# Tuning a minibinder against phosphoenolpyruvate–glycerone phosphotransferase

The target is a bacterial phosphoenolpyruvate–glycerone phosphotransferase from the Terrabacteria group, possibly just one domain of it. The site is a largely helical surface, with a hydrophobic center and charged residues around the rim.

Target sequence: MVGIVLVSHSPRIAEGTLDLVKQMVGDKVPIEIAAGTADGRLGTDAAAIERKIRKVHEGDGVLVMVDLGSAVLSAEFAIENLGEPLKSATVIADAPFVEGTVAAAIEASFGKSLAEVRAAAEGVKAYSKLG

Starting 68-residue minibinder: RKLTEKEKREALKEIISRLIEIAKKKGNDKYDELIDVLKEIKKSIDSISDKFVEELMSAITKLALKVL

The binder's first and third helices cover target residues Met24, Val102, Ile106 and Phe110, with help from both chain ends. Each mutant is made from, and compared with, the best binder so far, called the working design. All structures and binding changes here are computed predictions, with none observed experimentally.

## 1. Arg18Leu and Leu68Glu

The calculation strongly disfavors this pair. Binder Arg18 had hydrogen-bonded to the target backbone at Lys22 and Gln23, while the terminal Leu68 lay against target Met24 and Val102. The mutant has no reliable pose, but losing hydrogen bonds and placing charge on a greasy patch could both hurt.

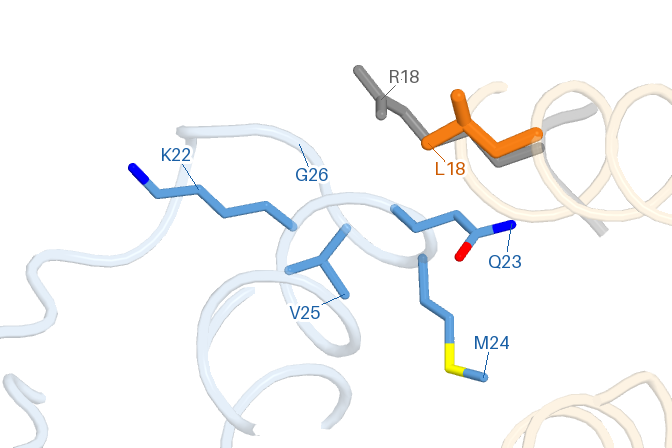
Arg18Leu near target Lys22, Gln23 and Met24, with the old side chain gray, the new one orange and target residues blue. Each close-up shows one of several predicted models, with close polar atoms joined by dashes; the text follows the consensus of the predictions, so the two can differ.

## 2. Leu19Tyr

Tyrosine at binder position 19 is heavily disfavored. It touches target Met24 just as leucine did, so the contacts leave the penalty unexplained. The larger, more polar ring may simply fit badly.

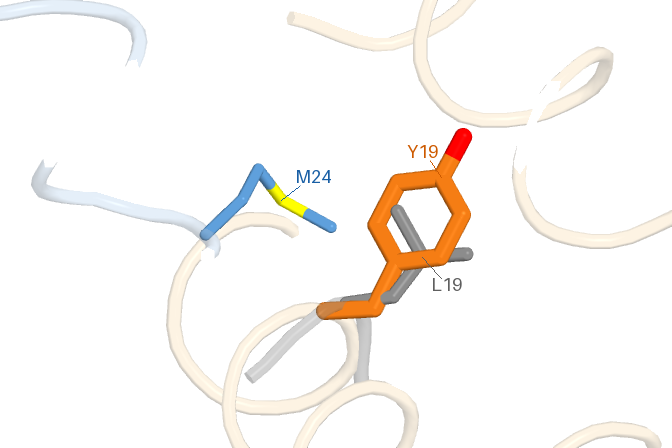
Leu19Tyr beside target Met24.

## 3. Arg1Asp and Leu68Trp

This mutant is also strongly disfavored. The tryptophan reaches further than leucine, adding target Leu20 and a hydrogen bond to Gln23. However, binder residue 1 loses its backbone hydrogen bond to target Asp60, whose negative charge may repel the new aspartate. Either mutation could be responsible.

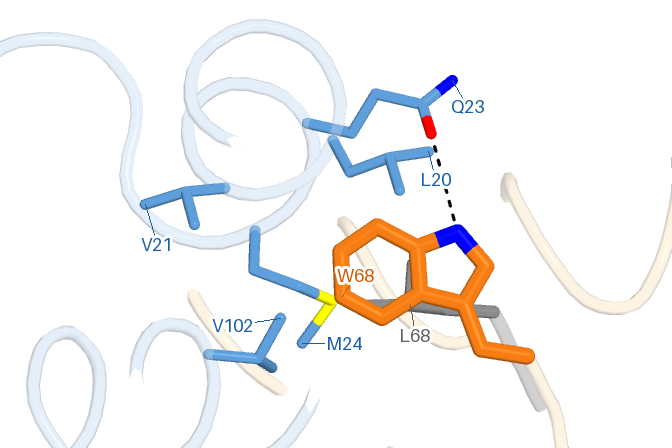
Leu68Trp among target Leu20, Gln23, Met24 and Val102.

## 4. Lys8Met

The calculation is indifferent to Lys8Met. Both side chains only graze target Phe110, so the extra hydrophobicity probably has little to work with. The working design keeps its lysine.

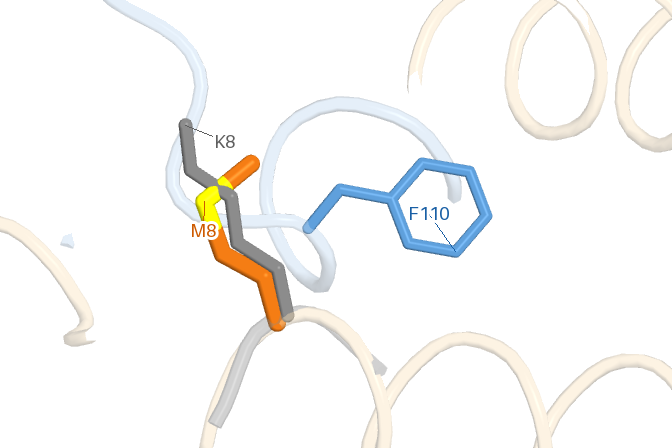
Lys8Met near target Phe110.

## 5. Ala64Met

Ala64Met is plainly disfavored. Methionine keeps alanine's contact with target Met24 and adds Ile106, but binder Thr61 loses both Ile106 and its hydrogen bond to target Glu107. The longer side chain seems to displace its neighbor.

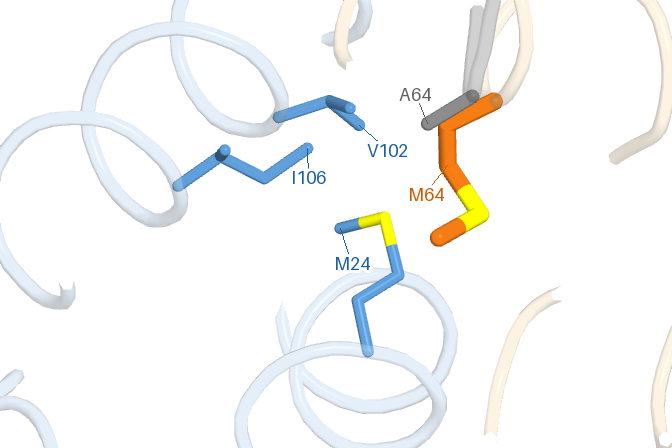
Ala64Met with target Met24, Val102 and Ile106.

## 6. Ile15Trp

The calculation comes down hard against tryptophan here. Like isoleucine, it spans target Met24 and Phe110, yet binder Arg18 and Thr61 each lose a hydrogen bond. A bulky ring in the middle of the interface may wedge the surfaces apart.

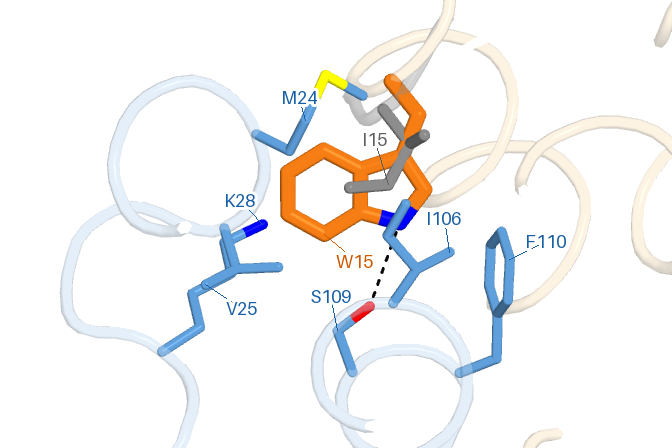
Ile15Trp near target Met24, Ile106 and Phe110.

## 7. Arg18Phe and Thr61Phe

Together, these phenylalanines are strongly disfavored. Both find nonpolar contacts, Phe18 with target Gln23 and Met24, and Phe61 with target Ala103, Ile106 and Tyr127. Neither can replace the hydrogen bonds that arginine and threonine made, a plausible cost at either position.

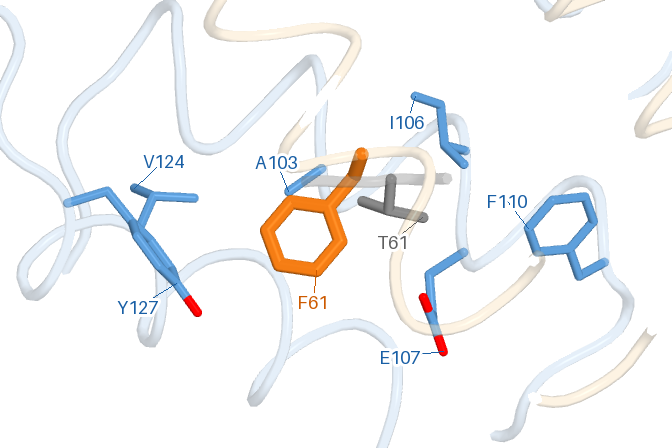
Thr61Phe among target Ala103, Ile106, Glu107 and Tyr127.

## 8. Ala11Leu and Glu54Asp

This pair is disfavored by a wide margin. Leucine rests on target Phe110, which alanine only brushed, while the shorter aspartate gives up glutamate's salt bridge to target Lys112. Crowding at one position and lost reach at the other cannot be told apart.

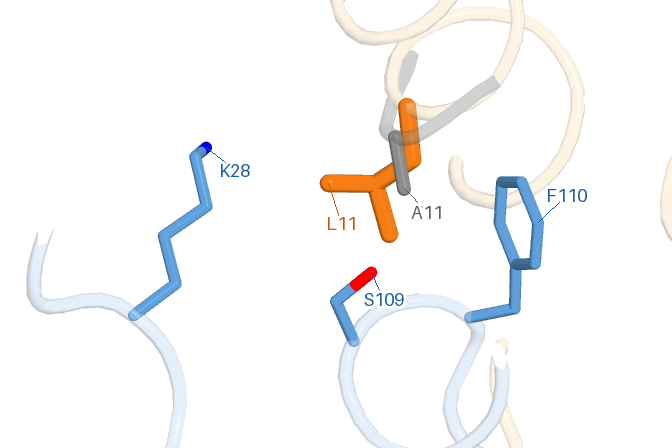
Ala11Leu near target Lys28, Ser109 and Phe110.

## 9. Arg18Tyr and Met57Phe

The result is again strongly disfavored. Tyr18 lies against target Gln23 and Met24 without arginine's backbone hydrogen bonds. Phe57 keeps methionine's contact with target Phe110, but nearby binder Thr61 loses its bond to target Glu107. The rigid rings may suit this surface less than the flexible originals.

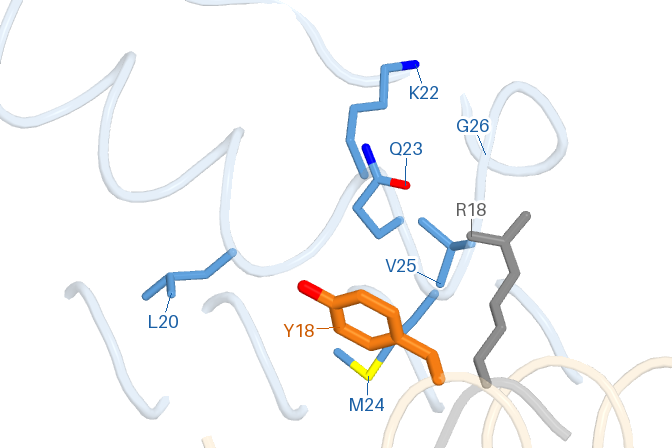
Arg18Tyr beside target Lys22, Gln23 and Met24.

## 10. Leu12Ala and Glu54Leu

The calculation clearly disfavors this mutant. Alanine hardly reaches target Phe110, where Leu12 sat, and Leu54 finds no lasting partner in place of the salt bridge to target Lys112. Both mutations remove an interaction and add nothing.

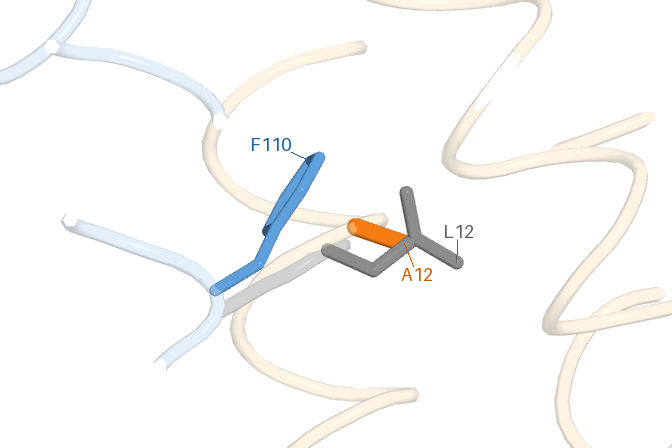
Leu12Ala near target Phe110.

## 11. Lys62Gln

Lys62Gln is neither favored nor disfavored. Glutamine stays on target Tyr127 and adds a hydrogen bond, while binder Leu65 slips off that ring. The two effects may cancel, and the working design remains the starting sequence.

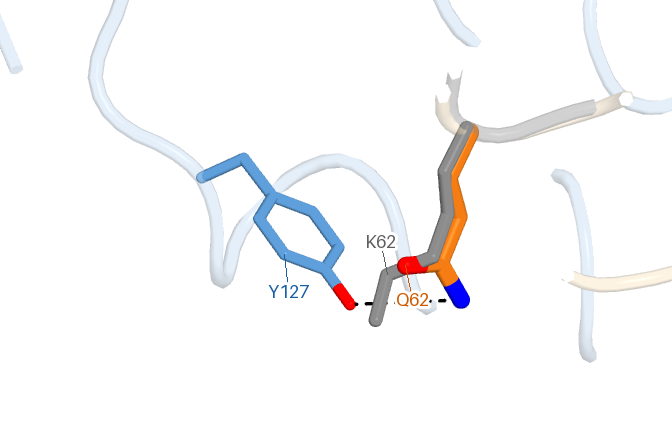
Lys62Gln beside target Tyr127.

## 12. Leu68Gly

Removing the binder's last side chain is plainly disfavored. Glycine cannot cover target Met24 and Val102 as leucine did, and binder Thr61 also loses its hydrogen bond to target Glu107. The leucine probably helps seat this end of the third helix.

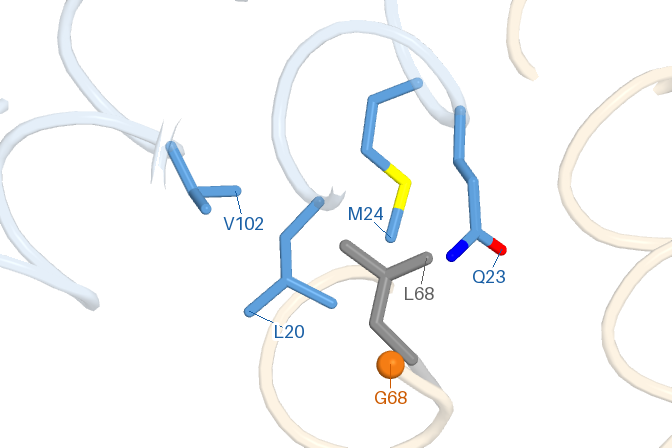
Leu68Gly near target Gln23, Met24 and Val102.

## 13. Leu3Tyr

The calculation clearly favors Leu3Tyr, which joins the working design. Tyrosine keeps leucine's contacts with target Phe110 and Gly111 and adds a hydrogen bond to the backbone of target Ser109. The binder's opening loop likely has room for a ring, and a polar tip suits the edge of a hydrophobic patch.

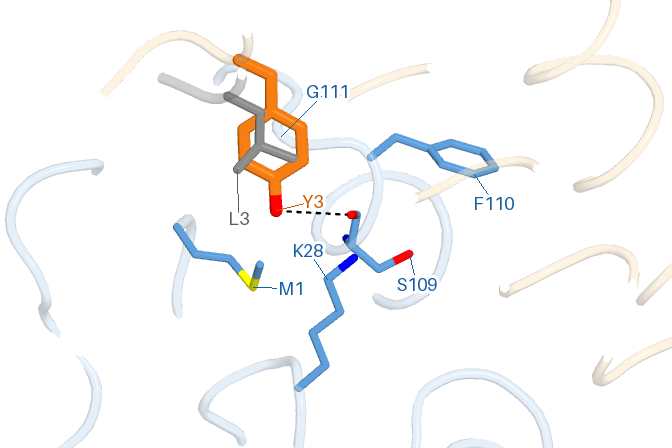
Leu3Tyr with target Ser109, Phe110 and Gly111.

## 14. Tyr3Lys and Ala11Lys

These two lysines are heavily disfavored. Lys3 keeps none of tyrosine's contacts, and binder Arg1 loses its hydrogen bond to target Asp60, suggesting that the loop lifts away. Lys11 still touches target Phe110, though a charge beside that ring may carry its own cost.

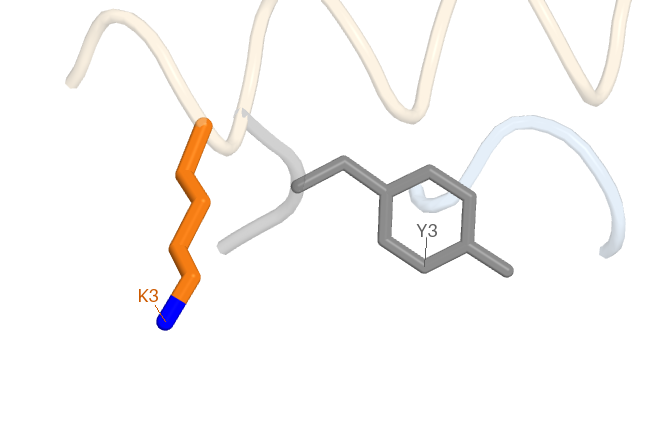
Tyr3Lys, with the old binder overlaid on the new pose and no target residue near enough to draw.

## 15. Arg18Lys and Leu65Val

The calculation sees little difference, so neither mutation is kept. Lysine retains arginine's contact with target Met24 but not its backbone hydrogen bonds. Valine swaps target Val124 for Ala103 while staying on Glu99, Val102 and Tyr127. Binder Glu54 loses its salt bridge too, so neither that bridge nor the arginine's bonds appear indispensable.

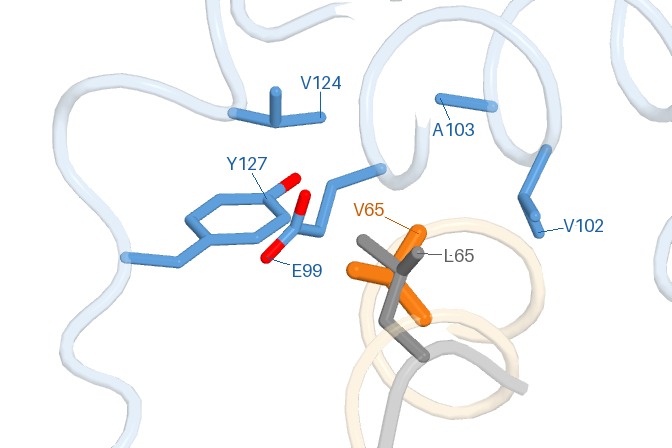
Leu65Val among target Glu99, Val102, Ala103, Val124 and Tyr127.

## 16. Ile15Val and Ile22Val

This pair is plainly favored and enters the working design. Each valine lets go of target Met24, with Val15 staying on target Phe110 and Val22 on target Gln23. Binder Arg18 now reaches target Val25. Trimming may let the first helix settle more comfortably, though neither mutation can be credited alone.

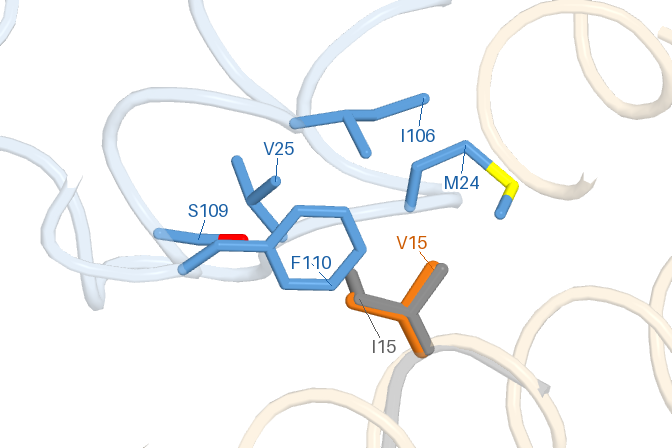
Ile15Val near target Met24, Ile106 and Phe110.

## 17. Val15Ala and Arg18Lys

This mutant comes out about level in the calculation and is not adopted. Alanine still touches target Phe110, so position 15 seems to need little bulk. Lysine keeps target Met24 but drops arginine's contact with Val25 and its hydrogen bond to the Lys22 backbone.

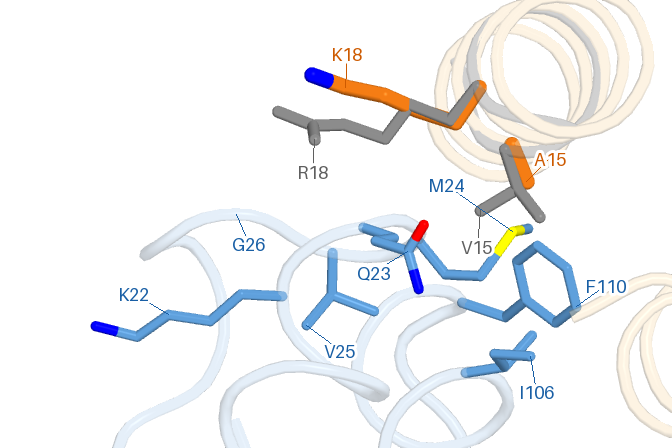
Val15Ala and Arg18Lys near target Lys22, Met24, Val25 and Phe110.

## What this target wants

The best design overall is mutant 16, carrying Leu3Tyr, Ile15Val and Ile22Val. The calculation favors it strongly over the start and models its interface confidently.

Final sequence: RKYTEKEKREALKEVISRLIEVAKKKGNDKYDELIDVLKEIKKSIDSISDKFVEELMSAITKLALKVL

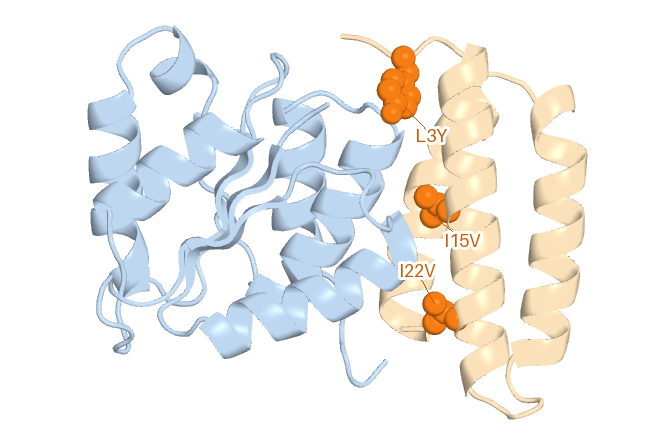
The final complex, with the target pale blue, the binder pale orange and side chains that differ from the start as orange spheres.

The predictions favor modest nonpolar side chains over the target's hydrophobic center. Binder Ala11, Leu12, Val15 and Met57 surround target Phe110, while binder Leu19, Ala64 and Leu68 cover target Met24. Binder Leu65 rests on target Val102, and Val22 on target Gln23. The one favored enlargement is binder Tyr3, at the edge. Its hydrogen bond is absent from the final model, so ring packing may matter more.

Among the binder's polar positions, the predictions favor keeping Thr61, which touches target Ile106 and hydrogen-bonds to Glu107. Position 18 appears to want a long, positive side chain: lysine is tolerated, whereas leucine and aromatics appear only in disfavored pairs. Glu54 is worth keeping opposite target Lys112, although the evidence for its salt bridge is mixed.

The changes to avoid, by these predictions, are added bulk at binder positions 15, 19 and 64 and removal of the side chain at 68. On this surface, a residue that gains a contact can easily cost its neighbors theirs.